The binder, an antibody Fv, covered a patch of helix, loops and neighboring strands on a DUF4160 domain-containing protein from Castellaniella. All structures and binding effects here were computed and remain experimentally untested.

Target sequence: MATILRFEGWRVVIYPNDHRPPHVHVIGHDAEAVFWLNCPHGPPEPARIAGLAHHTLSRIRKRLEAHAHLLCLHWSMTHDDL

Starting heavy-chain and light-chain variable domains: VH: DVQLQESGPSLVKPSQTLSLTCSVTGDSVTRGYWSWIRKFPGNRLEYMGYVNQSGSTNYNPSLKSRISITRDTSKNQYYLDLNSVTTEDTATYYCANLSYFYWGQGTLVTVSA VL: DIVLTQSPATLSVTPGNSVSLSCRASQSVGYNLHWYQQKSHESPRLLIKYAFIRKSGIPSRFSGSGSGTDFTLSINSVETEDFGMYFCQQDWSVPYTFGGGTKLEIK

Predicted starting complex, target first:
């Protein structure tokens, strides 16, 4: 498990045992979401949402999009999908 | 196992529309970036454009007035239409998914009277 | 458009020797630079993704380095099967672009 980003109480995590398509887990105190990265440059889109208000989701999307290249790099470093 | 296969005519006359099909197996065209790329005589490669997961497209500005990329999710195919071709459009055309670095085998299209 | 300039255009090498191929970007592409090998009448074959990550199944004699604007593909102990064209490609921003290629040929 690799934490790639932290912001506003959220951790952005890539699990080594997960399968494609490229995605991240966004984990908070009482909430979790999964976003497809849509590499190479996004925009990331929600695949699964639990416990998130719409405005919080929008802030997470923007933050992930700002780091899309970094997140896609880390997915490639963690997984050999080929 | 993901496979991409180009199909379409090998000869097109000037001023006509070049139309190609990419058939995809092993993955869904509803996910990621599905591109067309061509290689000219002389080994120059040119990105032409993509269609992405939402159906949104991006086209190389050099081709924007002539190119259309579409998809049919029920057939798991995506398409290239290049209008008003000239002999300078003679090239080997590839479909590719550049998210996973998958390429088709390529198909040579010759534009000649 | 981000221009990728590859050098040299042609590289002649005796098998067993090592070589380095250069790709320079006109502006930073971070690590979004990928290396392909292409032999006659074949589709491009990915060697290195994200500047330094070797694709599974690619021999360890291939390696990549660099970031930003200057990138290198290294081939240690070149084998006869390595001849062909080598291309770099960026996907930092659209339109994606390719370098002009380096032809690796056996001396």
């Amino acid at each position: 498990m690799a934490t790639i980003l932290r912001f506003e109480g959220w951790r952005v995590v890539i699990y080594p045992n997960d399968h494609r398509p490229p995605h991240v887990h966004v984990i908070g105190h009482d909430a979790e979401a999964v976003f497809w990265l849509n590499c190479p440059h996004g925009p990331p889109e929600p695949a699964r949402i639990a416990g998130l208000a719409h405005h919080t989701l929008s802030r997470i999307r923007k933050r992930l999009e700002a780091h899309a290249h970094l997140l896609c790099l880390h997915w490639s470093m963690t997984h050999d999908d080929l | 196992d993901v496979q991409l296969q180009e199909s379409g005519p090998s000869l097109v006359k000037p001023s006509q529309t070049l139309s190609l099909t990419c058939s995809v197996t092993g993955d869904s065209v509803t996910r990621g970036y599905w591109s067309w790329i061509r290689k000219f005589p002389g080994n120059r490669l040119e990105y032409m454009g993509y269609v992405n997961q939402s159906g949104s497209t991006n086209y190389n500005p050099s081709l924007k007035s002539r190119i259309s990329i579409t998809r049919d999710t029920s057939k798991n195919q995506y398409y290239l239409d290049l209008n008003s071709v000239t002999t300078e459009d003679t090239a080997t055309y590839y479909c590719a998914n550049l998210s996973y670095f998958y390429w088709g085998q390529g198909t040579l299209v010759t534009v000649s009277a | 458009d981000i221009v990728l300039t590859q050098s040299p255009a042609t590289l002649s090498v005796t098998p067993g020797n090592s070589v380095s191929l250069s790709c320079r970007a006109s502006q930073s592409v971070g690590y979004n630079l990928h290396w392909y090998q292409q032999k006659s009448h074949e589709s491009p074959r990915l060697l290195i993704k994200y500047a330094f990550i070797r694709k599974s199944g690619i021999p360890s004699r291939f390696s990549g380095s660099g970031s930003g604007t200057d990138f290198t593909l290294s081939i240690n102990s070149v084998e006869t099967e390595d001849f062909g064209m080598y291309f770099c490609q960026q996907d930092w921003s659209v339109p994606y672009t390719f370098g002009g290629g380096t032809k690796l040929e056996i001396k």

Numbering runs sequentially along each chain, without an antibody numbering scheme. Light-chain residues covered the target's helical face from His69 to Met77, heavy-chain residues reached target Arg20 and Pro22, and both chains met the target loop from Asn38 to Gly42. This design was the first baseline.

## Step 1: CDR-H2, CDR-L2 and CDR-L3

The verdict on heavy-chain N52F + light-chain I53L + V94L was better predicted binding. Heavy-chain Asn52 had made no steady contact, whereas Phe52 lay against target Asn38 and Pro43, plausibly burying more surface. Light-chain Leu53 kept target Ser76 and Met77, and Leu94 still only grazed target His41. Light-chain Asn32 gained a hydrogen bond to target His69, while heavy-chain Tyr33 and Gln53 lost packing. No replacement could be credited alone; all three entered the baseline.

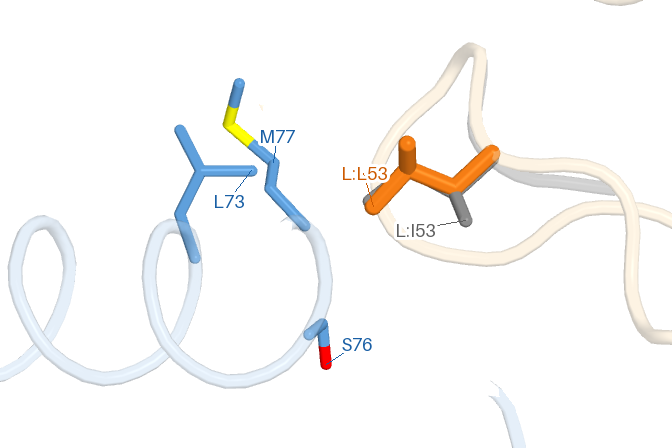
Light-chain I53L beside target Leu73, Ser76 and Met77, with the old side chain gray, the new one orange and target residues blue. Here and below, any dashes link polar atoms that lie close in one sampled model; a bond that most other predictions lack is treated as absent in the text.

## Step 2: CDR-H1, framework and CDR-L3

With heavy-chain Y33N + light-chain K49Y + Y96Q, the target was predicted to find a far looser partner. Heavy-chain Tyr33 had hydrogen-bonded to the target's Gly42 backbone, light-chain Lys49 to its Asp80 backbone, and light-chain Tyr96 to its His41. The variant had no reliable pose, so the cause stayed unresolved. The baseline was kept.

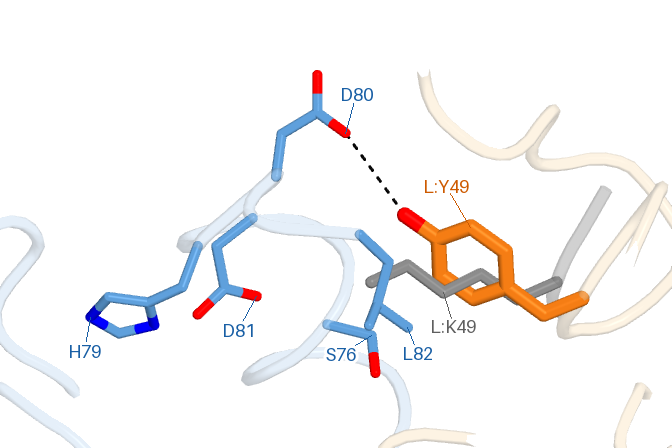
Light-chain K49Y near target Ser76, Asp80 and Asp81.

## Step 3: CDR-H1, CDR-H3 and CDR-L3

Heavy-chain Y33G + S99L + light-chain L94W greatly weakened predicted binding and was dropped. Heavy-chain Tyr33 and Ser99 had hydrogen-bonded to the target backbone at Gly42 and Cys39, which neither glycine nor leucine can do through a side chain. Tryptophan also added bulk near target His41. The complex could not be modeled confidently, so any of these might have contributed.

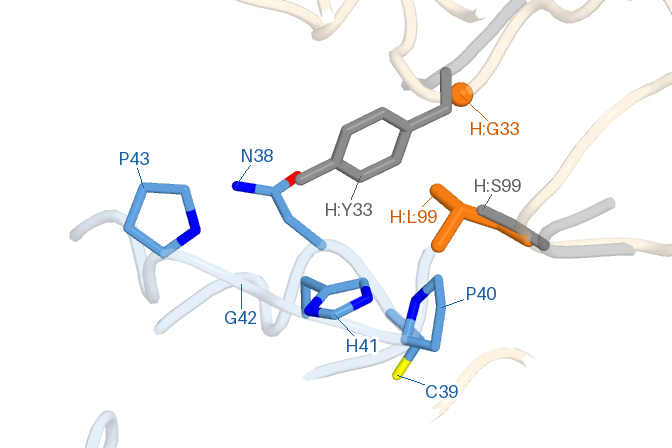
Heavy-chain S99L + Y33G, overlaid on the baseline pose beside target Asn38 through Pro43.

## Step 4: CDR-H1 and CDR-L2

Under heavy-chain Y33H + light-chain S56N, the modeled interface became neither stronger nor weaker. Heavy-chain His33 preserved tyrosine's hydrogen bond to the target's Gly42 backbone and added packing on target Asn38, suggesting that a smaller polar ring sufficed. Light-chain position 56 stayed peripheral, brushing target Asp80. Neither was carried forward.

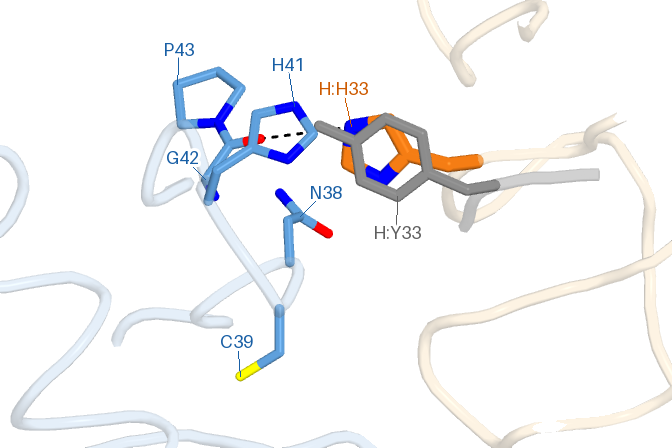
Heavy-chain Y33H near target Asn38, His41 and Gly42.

## Step 5: CDR-H3, CDR-L2 and CDR-L3

When heavy-chain Y100M + light-chain S56T + Y96R was introduced, predicted binding fell sharply. Heavy-chain Tyr100 had rested on target Arg20 and Pro22, which the flexible methionine hardly reached. Light-chain Arg96 met target Pro40 but lost tyrosine's hydrogen bond and packing with target His41, while Thr56 stayed marginal. Either loss could have mattered, and the baseline stood.

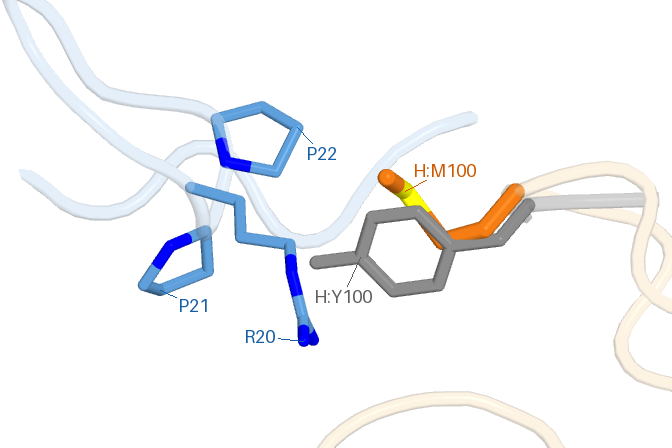
Heavy-chain Y100M beside target Arg20, Pro21 and Pro22.

## Step 6: CDR-H3, CDR-L1 and CDR-L3

Heavy-chain Y100D + light-chain N32Q + S93Q came out as a much poorer predicted binder and was discarded. Aspartate removed the heavy-chain ring covering target Arg20 and Pro22. Glutamine lengthened light-chain Asn32, which had hydrogen-bonded to target His69; light-chain Ser93 had lacked a steady contact. No trustworthy pose emerged, but placing an acid near the arginine had not rescued this combination.

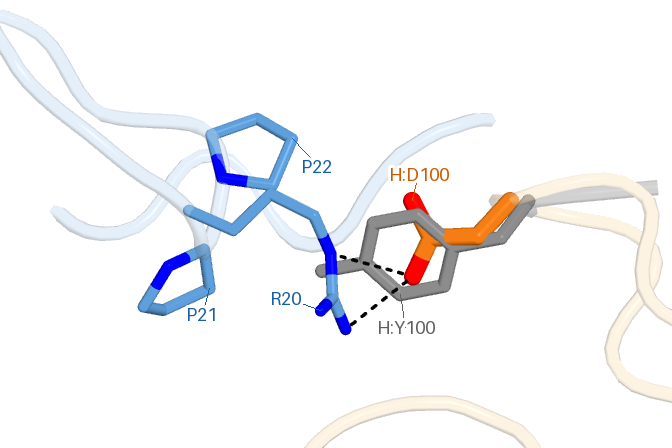
Heavy-chain Y100D beside target Arg20, Pro21 and Pro22.

## Step 7: Framework, CDR-L2 and CDR-L3

Light-chain K49P + Y50Q + L94I was expected to give the target a far looser partner. Light-chain Tyr50 had covered target Cys72, Leu73 and Ser76, a patch probably less suited to glutamine. Proline removed the donor that light-chain Lys49 had offered the target's Asp80 backbone, while position 94 had only skimmed target His41. The pose was too uncertain to separate these effects, and the baseline remained.

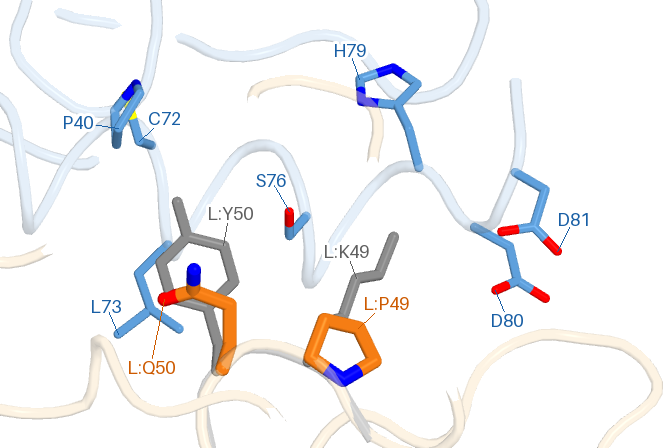
Light-chain Y50Q + K49P, overlaid on the baseline pose near target Cys72, Leu73, Ser76 and Asp80.

## Step 8: CDR-L3

Light-chain W92N weakened predicted binding and was rejected. Asparagine kept the backbone hydrogen bond to target His69 and added another, but lost tryptophan's packing there. Hydrogen bonds from light-chain Asn32 to target His69 and light-chain Tyr96 to target His41 also disappeared. The broad ring seemed more valuable than the new polar contact, perhaps partly by positioning its neighbors.

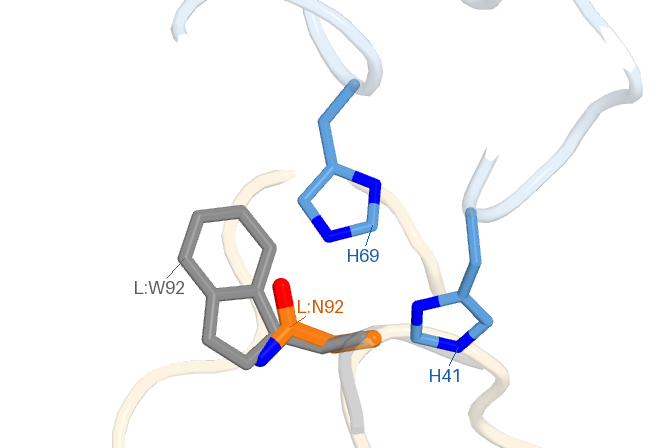
Light-chain W92N with target His41 and His69.

## Step 9: CDR-H1 and CDR-H2

Under heavy-chain Y33H + Q53N, the modeled interface became stronger, and both entered the baseline. Heavy-chain His33 kept the bond to the target's Gly42 backbone and added packing on target Asn38 and His41. Heavy-chain Asn53 hydrogen-bonded to target Glu45, as glutamine had. Heavy-chain Arg31 now lay against target Trp36 and formed a salt bridge with Glu45, while heavy-chain Asp27 paired with target Arg20. Y33H had been neutral alongside light-chain S56N, so the shorter Asn53 may have helped, though it was never tested alone.

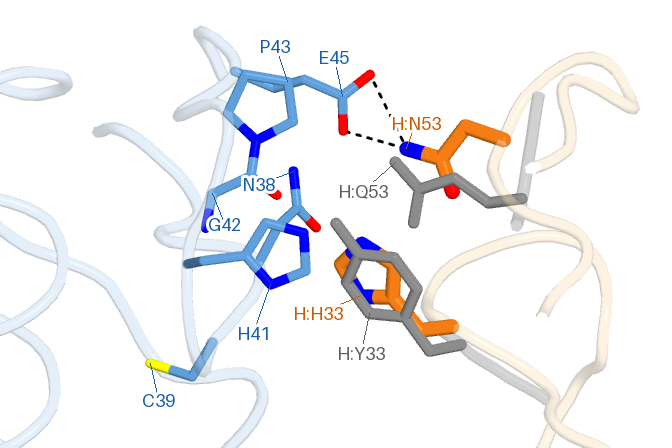
Heavy-chain Y33H + Q53N near target Asn38, His41, Gly42 and Glu45.

## Step 10: CDR-L3

When light-chain L94W was introduced, predicted binding dropped steeply. Leucine had by now settled against target His41, but tryptophan made no steady contact. Heavy-chain His33 lost target His41 and shifted its backbone partner from target Gly42 to Cys39, and light-chain Phe52 lost target Met77. The ring was probably too bulky here, which may also have affected step 3. Leucine stayed.

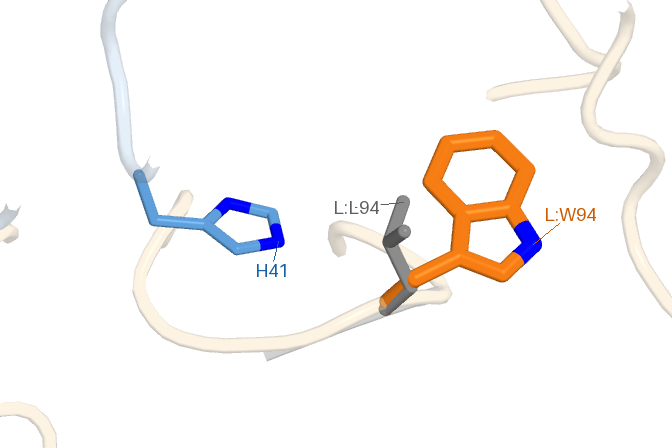
Light-chain L94W beside target His41.

## Step 11: CDR-H3

The heavy-chain S99G variant was predicted to bind about the same. Serine's hydrogen bond to the target's Cys39 backbone vanished, but heavy-chain His33 formed one there, possibly compensating. Heavy-chain Tyr100 lost target Arg20 and Leu82, and light-chain Phe52 lost target Met77, without evident cost. The baseline kept serine.

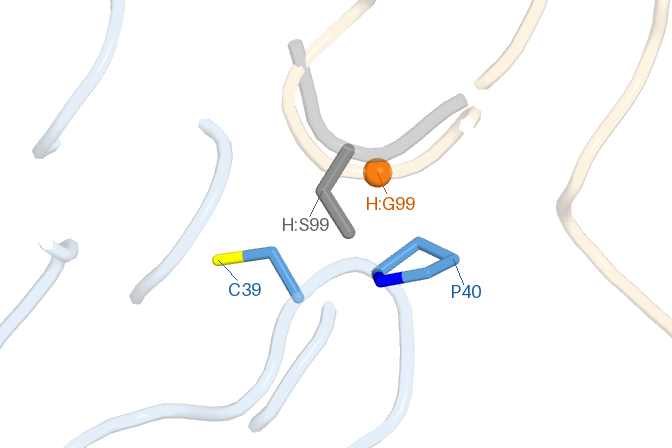
Heavy-chain S99G near target Cys39 and Pro40.

## Step 12: CDR-L3

With light-chain D91H, the target was expected to find a looser partner. Histidine contacted target Pro40 as aspartate had, but light-chain Tyr96 no longer packed against target His41. Added bulk or lost negative charge might have been responsible; the contacts did not distinguish them. Aspartate was retained.

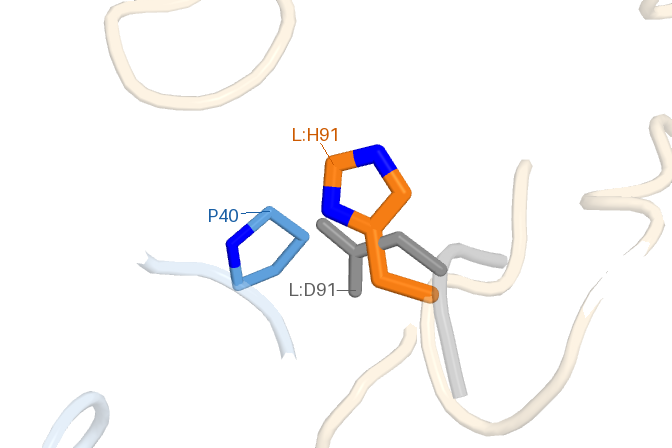
Light-chain D91H beside target Pro40.

## Step 13: CDR-H1, CDR-H3 and CDR-L3

Heavy-chain D27A + Y102S + light-chain L94R weakened predicted binding and was set aside. Target Arg20 lost its salt bridge with heavy-chain Asp27 and its hydrogen bond with heavy-chain Tyr102, and heavy-chain Tyr100 left target Pro22. Light-chain Arg94 still lay against target His41. The losses around Arg20 offered a plausible explanation, although the added positive charge could have contributed.

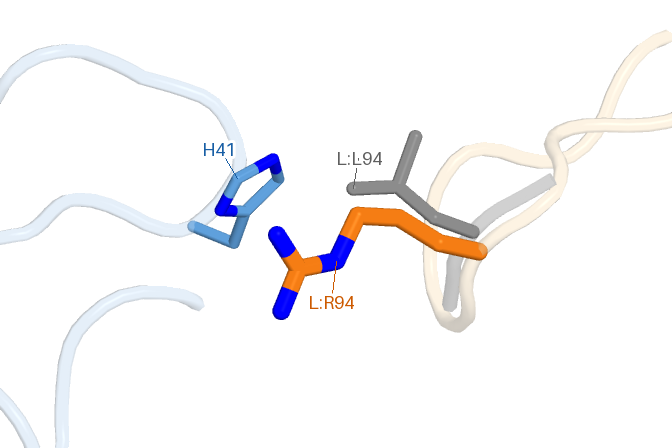
Light-chain L94R beside target His41.

## Step 14: CDR-L3

Under light-chain Y96E, the computed interface became stronger, and glutamate joined the baseline. It kept tyrosine's hydrogen bond and packing with target His41 but gave up target Pro40. The salt bridge from heavy-chain Asp27 to target Arg20 and the packing of heavy-chain His33 on His41 also went, so contacts alone did not explain the gain. A carboxylate may simply be a better acceptor for histidine. Glutamine and arginine had fared poorly here, though only in combinations.

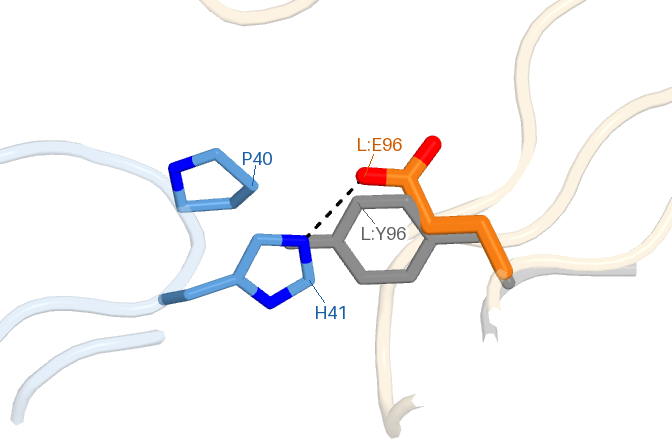
Light-chain Y96E with target Pro40 and His41.

## Step 15: CDR-H2 and CDR-L3

When heavy-chain F52G + light-chain L94V was introduced, predicted binding weakened, and neither was kept. Glycine left target Asn38 and Pro43 without the phenylalanine's cover. Light-chain Val94 still reached target His41, but heavy-chain Tyr50 no longer did. A new bond from light-chain Lys49 to the target's Leu82 backbone did not compensate. The missing ring was the likelier cause, though it was not isolated.

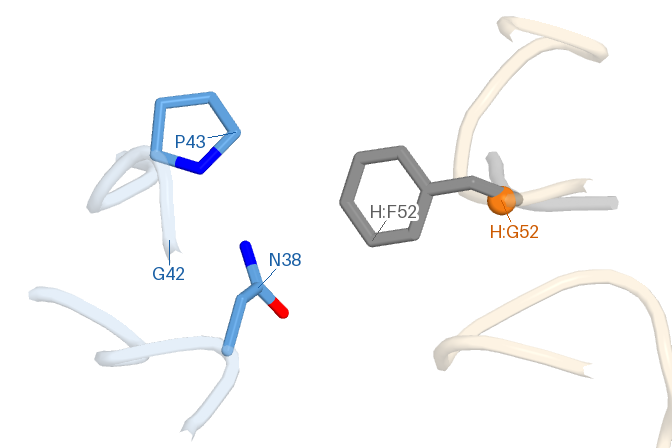
Heavy-chain F52G near target Asn38, Gly42 and Pro43.

## The resulting design

The best design came from step 14 and carried heavy-chain Y33H + N52F + Q53N and light-chain I53L + V94L + Y96E. It had a confidently modeled interface and far better predicted binding than the start.

Final sequences: VH: DVQLQESGPSLVKPSQTLSLTCSVTGDSVTRGHWSWIRKFPGNRLEYMGYVFNSGSTNYNPSLKSRISITRDTSKNQYYLDLNSVTTEDTATYYCANLSYFYWGQGTLVTVSA VL: DIVLTQSPATLSVTPGNSVSLSCRASQSVGYNLHWYQQKSHESPRLLIKYAFLRKSGIPSRFSGSGSGTDFTLSINSVETEDFGMYFCQQDWSLPETFGGGTKLEIK

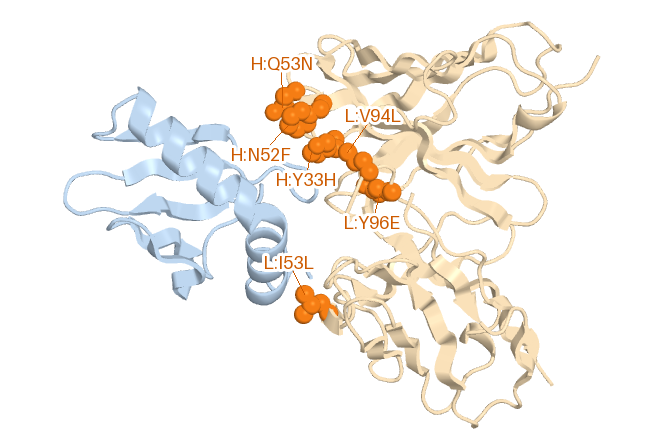
The final complex, with the target pale blue, the binder pale orange and side chains that differ from the start as orange spheres.

## What the target wanted

Around target His41, the predictions favored an acidic acceptor at light-chain 96, a medium aliphatic side chain at 94, and aspartate over histidine at 91, beside target Pro40. Along the same loop, the best model used a polar ring at heavy-chain 33 for the Gly42 backbone and an aromatic at heavy-chain 52 over Asn38 and Pro43. Heavy-chain Arg31 and Asn53 complemented target Glu45.

On the helical face, the predictions favored light-chain Trp92 against target His69, with light-chain Tyr31, Tyr50, Phe52 and Leu53 covering the patch around Leu73 and Met77. Target Arg20 and Pro22 appeared to suit heavy-chain Tyr100, supported by Tyr102, although that evidence came from combined replacements.

The clearest things to avoid, by prediction, were tryptophan at light-chain 94, histidine at 91, and trading the ring at 92 for a small polar side chain.